Designing a small binder for a WGR domain

How does a small helical protein hold on to the exposed face of a β-sheet? On this WGR domain-containing protein from Chromatiaceae, the face mixes greasy side chains with polar and charged ones. A binder has to cover the former without leaving the latter stripped of both water and partners.

The target sequence: MYRWINDENGRHYQVILTQDLFGTWTLIASWGARDSRHGGAKRTSLPSREAGLARLKEIDRRRRRNGYRLVRGKLPDAESADS

The starting binder, a miniprotein of 94 residues: SEPEEELSPEEMERRLAGYPPEVRQFYKLAALVGAGGDAANLVELFSDEEIEALRRAARRVFERRPDAAREARILQRALERRAREGALFRRFLQ

Predicted starting complex, target first:
């Protein structure tokens, strides 16, 4: 499981990369805020595990651009996001 | 015995490797709930067929471990609500 938090606004974002009941690779995401009942969830089907990892790197870039930091999980190439 | 280390994704995968796919999926969704995910939002992402498989998985989990984690119980309740609301809505349209 991968988890991002934004310390400025108390928001959180979580993702798992998993195979569904039919063997299809999926990303299941959830998000919300500590101070709110509002949040969301999303499911994305993927052609492969590698496509899921590439999508996770893109999610990491967008989350970091929006003030989040990765607090759980490790992305092989995401650790060099400053380059 | 039930150690409390879902700290590592790799250790989680190892512990889940012996379970049927629906039970593995149930535990992974429960982990999202434990991390702050809203169970009601999560269960809306699945078809009626998938919900029934997850309900079966939840029953198997709690038969073996009636004291399963709170997030697993929260997810179970959301699955049951989703199934009831789906059945009631379908009956109303007929």
């Amino acid at each position: 499981m991968y988890r991002w938090i934004n310390d400025e606004n108390g928001r959180h974002y979580q993702v798992i990369l998993t195979q569904d009941l039919f063997g299809t690779w999926t990303l299941i995401a959830s998000w919300g805020a500590r101070d709110s009942r509002h949040g969301g969830a999303k499911r994305t089907s993927l052609p492969s595990r590698e496509a899921g990892l590439a999508r996770l790197k893109e999610i990491d870039r967008r989350r970091r651009r929006n003030g989040y930091r990765l607090v759980r999980g490790k992305l092989p190439d995401a650790e060099s996001a400053d380059s | 015995s039930e150690p409390e280390e879902e700290l590592s994704p790799e250790e989680m995968e190892r512990r889940l490797a012996g379970y049927p796919p629906e039970v593995r999926q149930f535990y992974k969704l429960a982990a999202l709930v434990g991390a702050g995910g809203d169970a009601a939002n999560l269960v809306e992402l699945f078809s009626d067929e998938e919900i029934e498989a997850l309900r079966r998985a939840a029953r198997r989990v709690f038969e073996r471990r009636p004291d399963a984690a709170r997030e697993a119980r929260i997810l179970q309740r959301a699955l049951e609500r989703r199934a009831r609301e789906g059945a009631l809505f379908r009956r109303f349209l007929q």

All the structures and binding effects here are predicted by computation, and none is measured. Each variant is built on the running best and compared with it.

Binder Leu32, on helix 2, lies against target Met1, Gln14, Ile16 and Ile28. After swapping leucine 32 to tyrosine, how well does this binder bind?

Prediction: Probably far less well. No reliable bound arrangement emerges, so there are no new contacts to inspect. The rigid ring and its hydroxyl may not fit where leucine does.

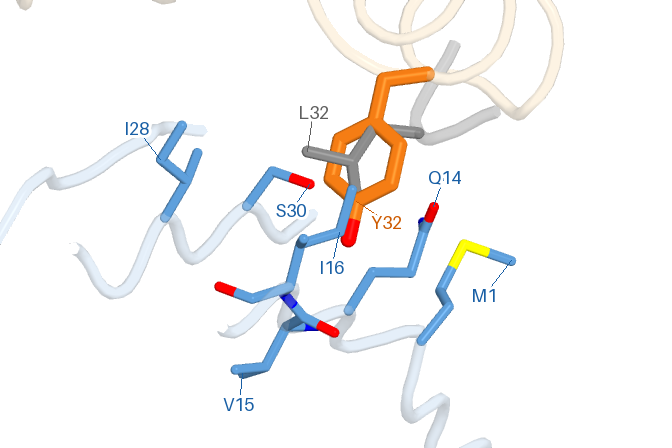
Leucine 32 to tyrosine near target Met1, Gln14, Ile16 and Ile28, with the old side chain gray, the new one orange and the target's residues blue. The close-ups each come from a single predicted structure, whose polar contacts are dashed; the text follows the consensus of the predictions, so the two can differ.

Take glutamate 22 to methionine, leucine 32 to glutamate and alanine 35 to leucine together. Glu22 grazes target Leu21, Leu32 sits as before, and Ala35 touches target Met1 and Gln14. Would the complex be more or less stable?

Prediction: Less stable. The binder shifts. Met22 settles along the target from Thr18 to Leu21 and Glu32 forms a salt bridge with target Arg72, but Leu35 finds no steady partner, and binder Lys28 and Leu29 lose target Thr18 and Ile28. The new contacts apparently cannot repay the loss of the old ones.

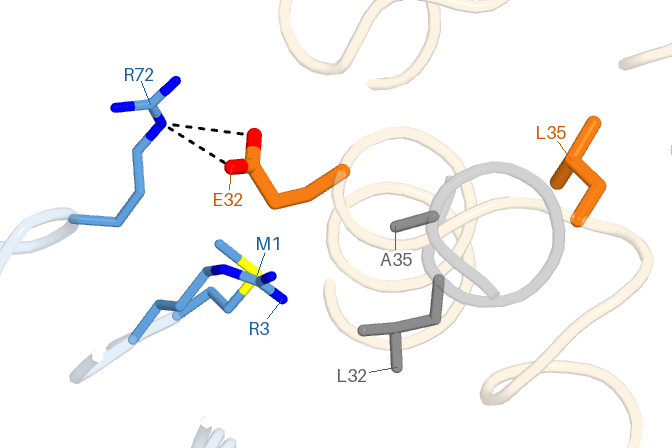
Leucine 32 to glutamate and alanine 35 to leucine near target Met1, Arg3 and Arg72, with the old binder laid onto the new pose.

Binder Gln25, also on helix 2, only brushes target Ile28 and the stretch from Thr18 to Leu21. What is the binding outcome of glutamine 25 to methionine?

Prediction: An improvement. Met25 packs against target Thr18, Asp20 and Ile28. A nonpolar side chain probably covers this patch at less cost than an amide, which must give up water. This variant becomes the running best.

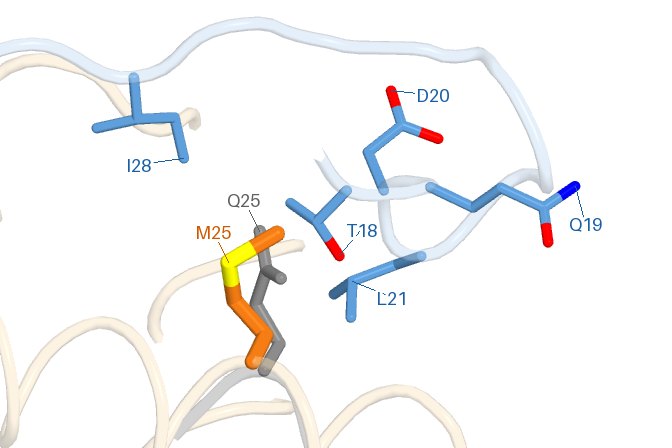
Glutamine 25 to methionine beside target Thr18, Asp20, Leu21 and Ile28.

On helix 3, binder Leu45 rests on target Ala41, Lys42 and Arg43, and its backbone hydrogen-bonds to Arg43. Is binding enhanced by leucine 45 to phenylalanine?

Prediction: No, diminished. Phe45 keeps all those contacts, so they do not explain the drop. The ring may simply be a poorer shape for this spot, and leucine stays.

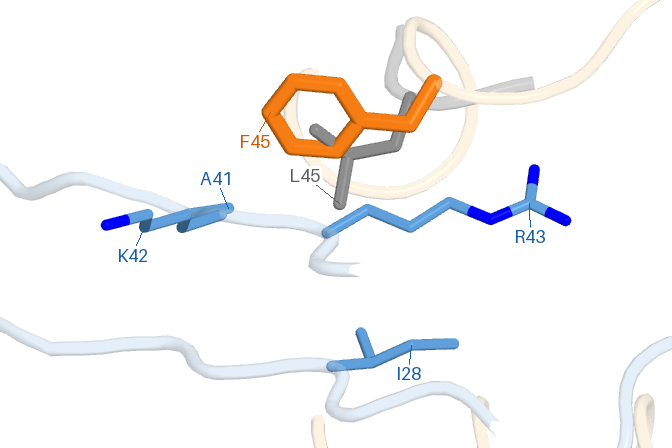
Leucine 45 to phenylalanine beside target Ala41, Lys42 and Arg43.

Binder Leu29 has one partner, target Ile28. After leucine 29 to glutamine, how well does the binder bind?

Prediction: Probably far less well, with no dependable bound structure. Glutamine is similar in size but polar, and an isoleucine offers its amide no hydrogen bond. The swap might also disturb the binder's own packing.

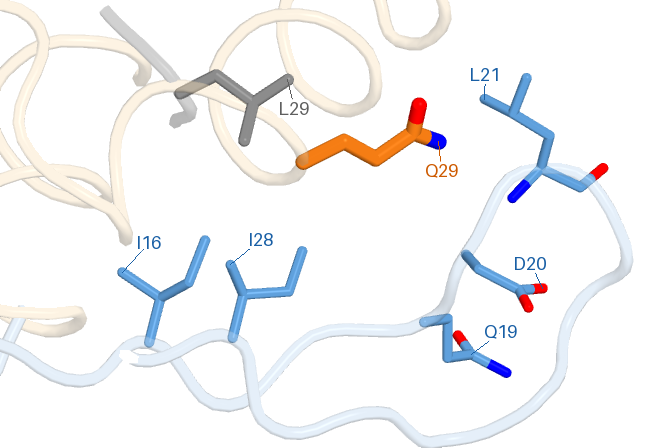
Leucine 29 to glutamine near target Ile16 and Ile28, with the variant laid onto the earlier design's pose.

Binder Glu49, on helix 4, has no lasting contact with the target. If glutamate 49 to arginine went in, would the complex be more or less stable?

Prediction: About equally stable. Arg49 finds no partner either, which is presumably why reversing the charge matters so little. The swap is not kept.

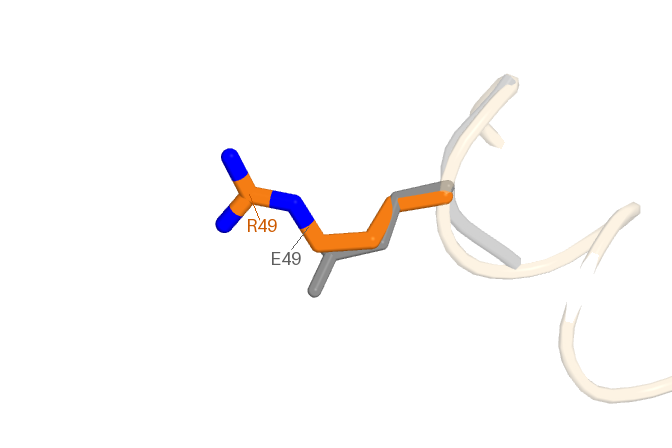
Glutamate 49 to arginine, with no target residue close enough to be drawn.

Now combine glutamate 49 to arginine with glutamate 4 to leucine and leucine 88 to alanine. Of the old residues, only Glu4 reaches the target, grazing Arg72. What is the binding outcome?

Prediction: An improvement. Arg49 just skims target Phe22, and neither Leu4 nor Ala88 makes steady contact. Yet the binder's N-terminal segment gains a hold: the Glu6 backbone hydrogen-bonds to target Arg72, Leu7 pairs backbone to backbone with target Met1, and Pro9 packs on that methionine. This may outweigh a few lost contacts, including that of Met25 with target Thr18. No single swap can take the credit, and all three enter the running best.

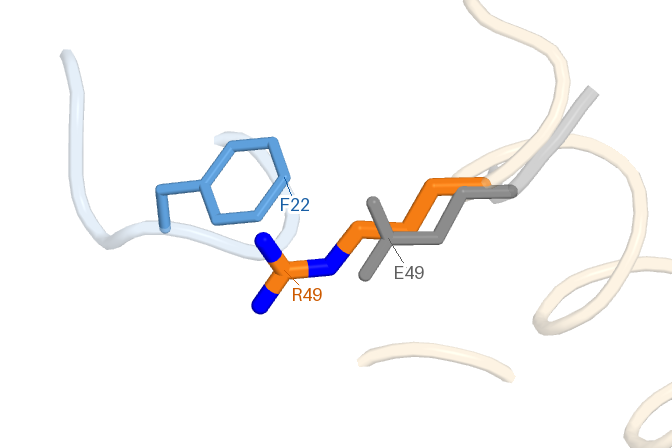
Glutamate 49 to arginine near target Phe22.

Binder Leu32 still touches target Met1, Gln14, Ile16 and Ile28. Is binding enhanced by leucine 32 to arginine?

Prediction: No, diminished. Arg32 hydrogen-bonds to target Gln14 and Ser30 but leaves both isoleucines, and binder Leu29 also loses target Ile28. Exposed hydrogen bonds compete with water, so they are probably poor payment for hydrophobic packing.

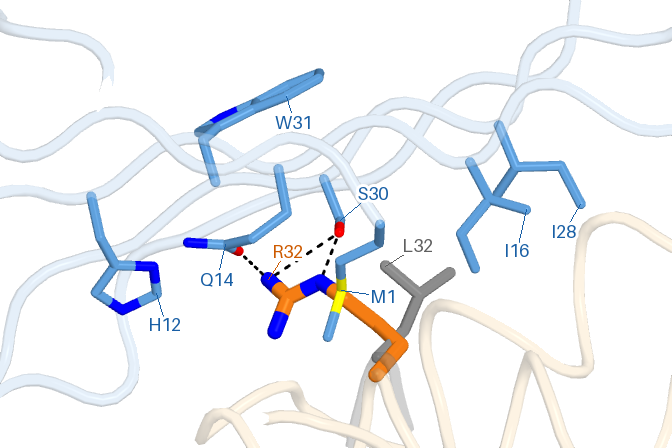
Leucine 32 to arginine among target Gln14, Ile16, Ile28 and Ser30.

Binder Asn41, on helix 3, lightly touches target Gly39, Gly40 and Ala41. After asparagine 41 to glycine, how well does the binder bind?

Prediction: Probably about as well as before. Gly41 still grazes target Ala41, and the amide seems to contribute little. The running best stands.

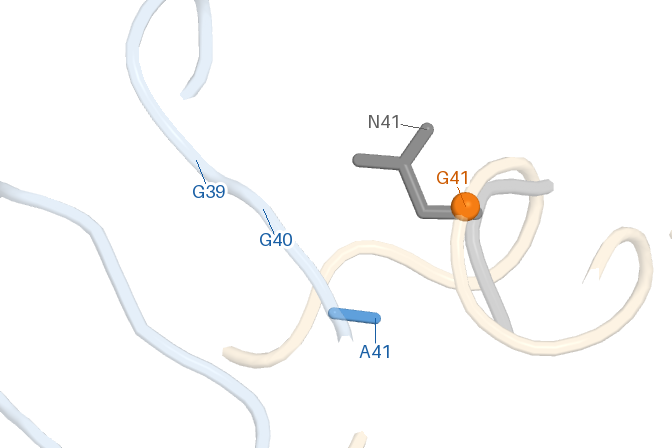
Asparagine 41 to glycine beside target Gly39, Gly40 and Ala41.

Consider glutamate 22 to valine, leucine 42 to histidine and arginine 49 to lysine. Glu22 and Arg49 skim target Leu21 and Phe22 respectively, while Leu42 packs on target Ala41. Would the complex be more or less stable?

Prediction: About equally stable. Val22 packs on target Leu21, His42 trades target Ala41 for a hydrogen bond to Ser30, and Lys49 makes no steady contact. Gains and losses may cancel, and none of the swaps is kept.

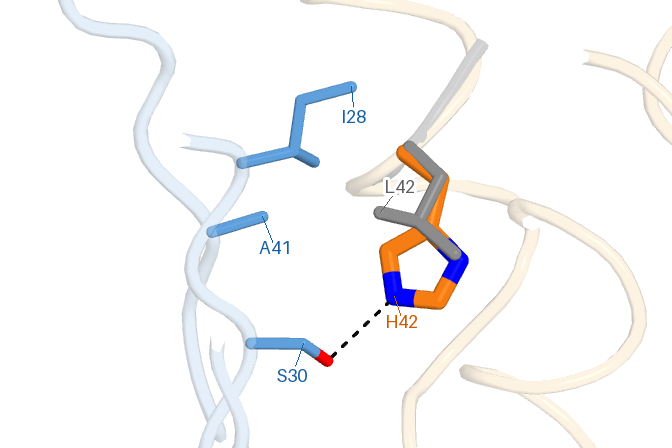
Leucine 42 to histidine near target Ile28, Ser30 and Ala41.

Binder Leu7 pairs its backbone with target Met1, Lys28 lies across target Ile16 and Thr18 and hydrogen-bonds to the threonine, and Leu42 touches target Ala41. What is the outcome of leucine 7 to glutamine, lysine 28 to phenylalanine and leucine 42 to serine?

Prediction: A large reduction. Phe28 keeps the packing but cannot make the hydrogen bond. Gln7 and Ser42 barely reach the target, and binder Leu29 slips off target Ile28. With several holds weakened at once, the blame cannot be divided.

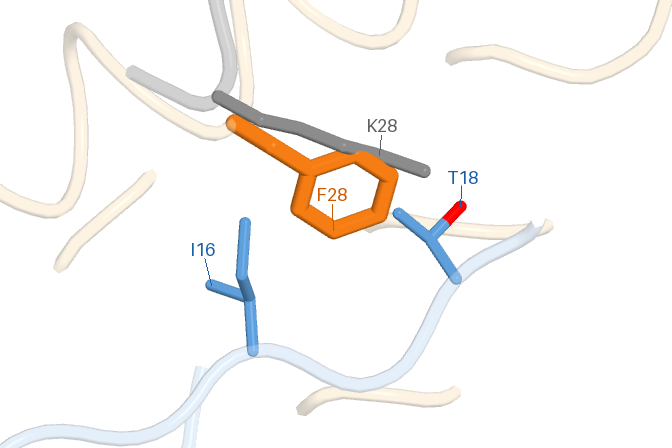
Lysine 28 to phenylalanine beside target Ile16 and Thr18.

Binder Phe46, in the loop after helix 3, leans on target Arg43. Is binding enhanced by phenylalanine 46 to leucine?

Prediction: No, essentially unaltered. Leu46 hardly reaches the arginine, which suggests that the ring's contact is worth little. Phenylalanine stays.

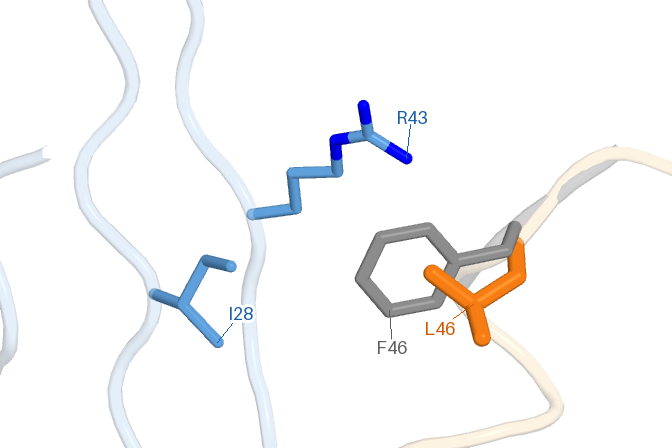
Phenylalanine 46 to leucine near target Ile28 and Arg43.

Binder Met25 now packs on target Asp20 and Ile28. After methionine 25 to leucine, how well does the binder bind?

Prediction: Probably about as well as before. Leu25 packs on target Leu21 instead. Given the earlier gain over glutamine, nonpolar character seems to matter more here than the exact partner. Methionine remains in the running best.

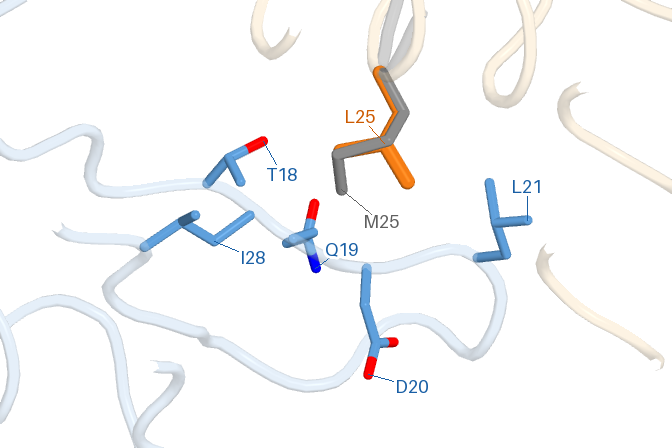
Methionine 25 to leucine near target Asp20, Leu21 and Ile28.

Suppose glutamate 6 to valine, proline 21 to arginine and alanine 53 to methionine go in. The Glu6 backbone hydrogen-bonds to target Arg72, while Pro21 and Ala53 brush target Leu21. Would the complex be more or less stable?

Prediction: About equally stable. Val6 keeps the backbone bond, Arg21 and Met53 pack on target Leu21, and Met53 also reaches Phe22. Covering more of this target loop brings no evident benefit, perhaps because it is mobile. These swaps are set aside.

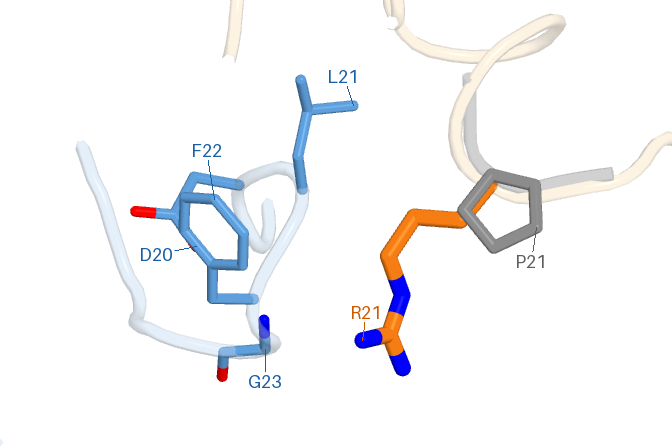
Proline 21 to arginine beside target Asp20, Leu21 and Phe22.

Binder Gly37 grazes target Gln14 and Ser30, Asp38 grazes target Arg37, and Leu45 spans target Ala41 to Arg43. What is the outcome of glycine 37 to glutamine, aspartate 38 to asparagine and leucine 45 to valine?

Prediction: A reduction. Gln37 hydrogen-bonds to target Ser30 and the backbone of Trp31, and Asn38 remains marginal. But the shorter Val45 misses target Lys42, and binder Leu32 and Leu42 lose target Ile28 and Ala41. Added polar contacts again seem unable to offset lost packing.

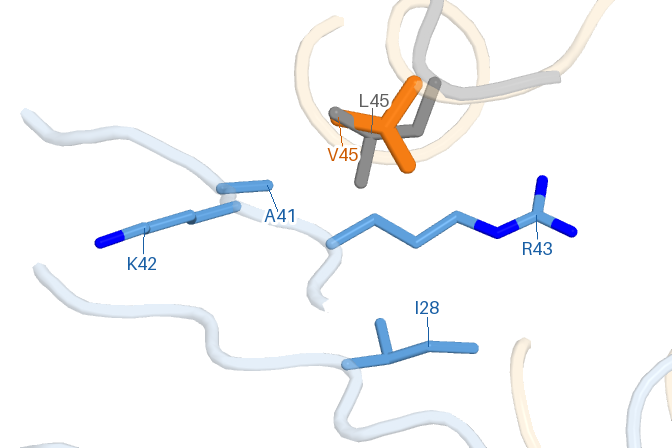
Leucine 45 to valine beside target Ala41, Lys42 and Arg43.

Binder Lys28 holds target Ile16 and Thr18, Gly37 skims target Gln14 and Ser30, and Ala39 has no steady partner. Is binding enhanced by lysine 28 to alanine, glycine 37 to proline and alanine 39 to glutamine?

Prediction: No, greatly diminished. Ala28 keeps only target Ile16, Pro37 makes no lasting contact, and Gln39 merely brushes the sheet. The lost hydrogen bond to target Thr18 is a plausible cause, though proline could also strain a loop that had glycine's freedom.

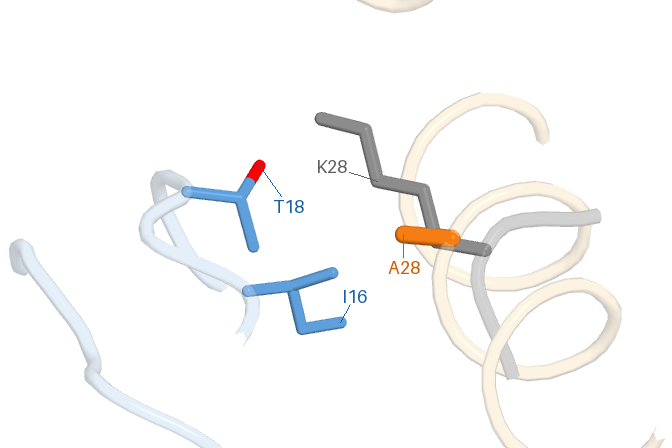
Lysine 28 to alanine beside target Ile16 and Thr18.

Binder Pro9 touches target Met1, Tyr2 and Gly73, Leu32 has its four partners, and Arg49 skims target Phe22. After proline 9 to valine, leucine 32 to valine and arginine 49 to aspartate, how well does the binder bind?

Prediction: Probably less well. Val9 retains only target Tyr2, Val32 only target Ile16, and Asp49 nothing steady. Binder Glu6 also loses its bond to target Arg72. Valine is hydrophobic but probably too short at position 32, although the other swaps may share the cost.

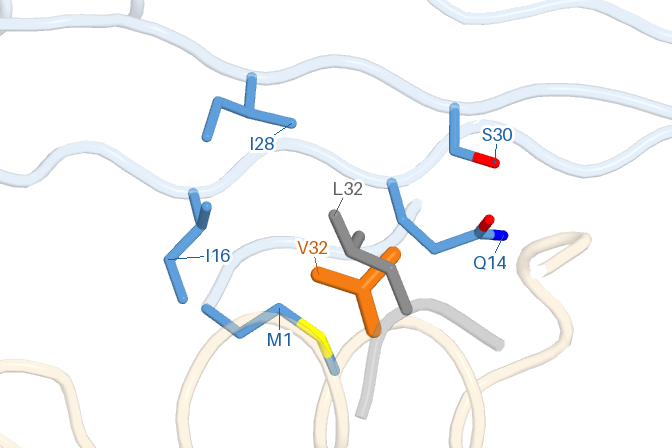
Leucine 32 to valine among target Met1, Gln14, Ile16 and Ile28.

Binder Arg49 only just reaches target Phe22. If arginine 49 to lysine went in alone, would the complex be more or less stable?

Prediction: About equally stable. Lys49 makes no steady contact, as suits a position that seems to lie outside the working interface. Arginine stays.

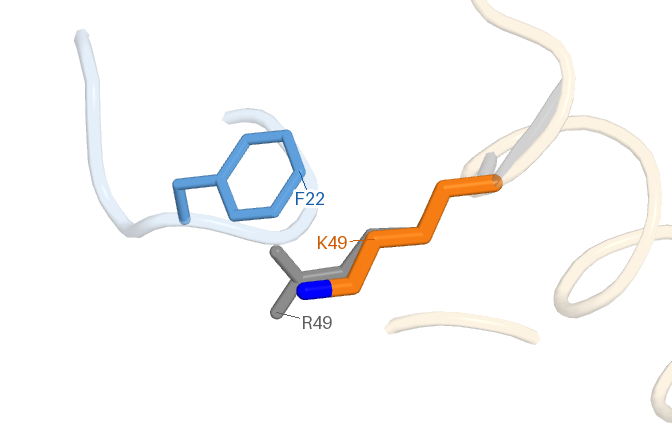
Arginine 49 to lysine near target Phe22.

The overall best carries glutamate 4 to leucine, glutamine 25 to methionine, glutamate 49 to arginine and leucine 88 to alanine. It is predicted to bind far better than the starting design, through a confidently modelled interface.

Its sequence: SEPLEELSPEEMERRLAGYPPEVRMFYKLAALVGAGGDAANLVELFSDREIEALRRAARRVFERRPDAAREARILQRALERRAREGAAFRRFLQ

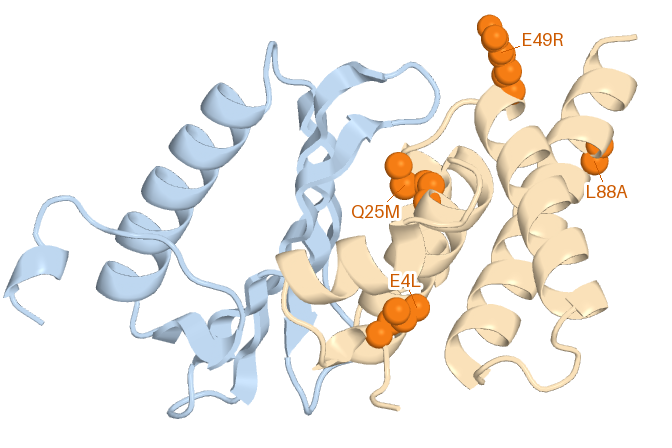
The whole final complex, with the target pale blue, the binder pale orange and the side chains that differ from the start as orange spheres.

So what does this target want? The predictions favor a nonpolar ridge on binder helix 2 facing target Ile16 and Ile28: leucine at 29 and 32, and methionine or leucine at 25. Beside it they favor Lys28, hydrogen-bonded to target Thr18, although that residue is never swapped alone. On one flank, binder Leu45 suits target Ala41 to Arg43. On the other, the binder's N-terminal segment holds target Met1 and Arg72 through backbone hydrogen bonds, with Pro9 packed alongside.

The predictions count against a polar side chain at binder position 29, a charged or aromatic one at 32, an aromatic ring at 45, and probably shorter side chains at 32 and 45. Binder positions 41, 46 and 49 tolerate the swaps tried, and extra cover for target Leu21 and Phe22 adds little. Above all, they favor preserving the hydrophobic packing on the sheet over trading it for new hydrogen bonds or salt bridges.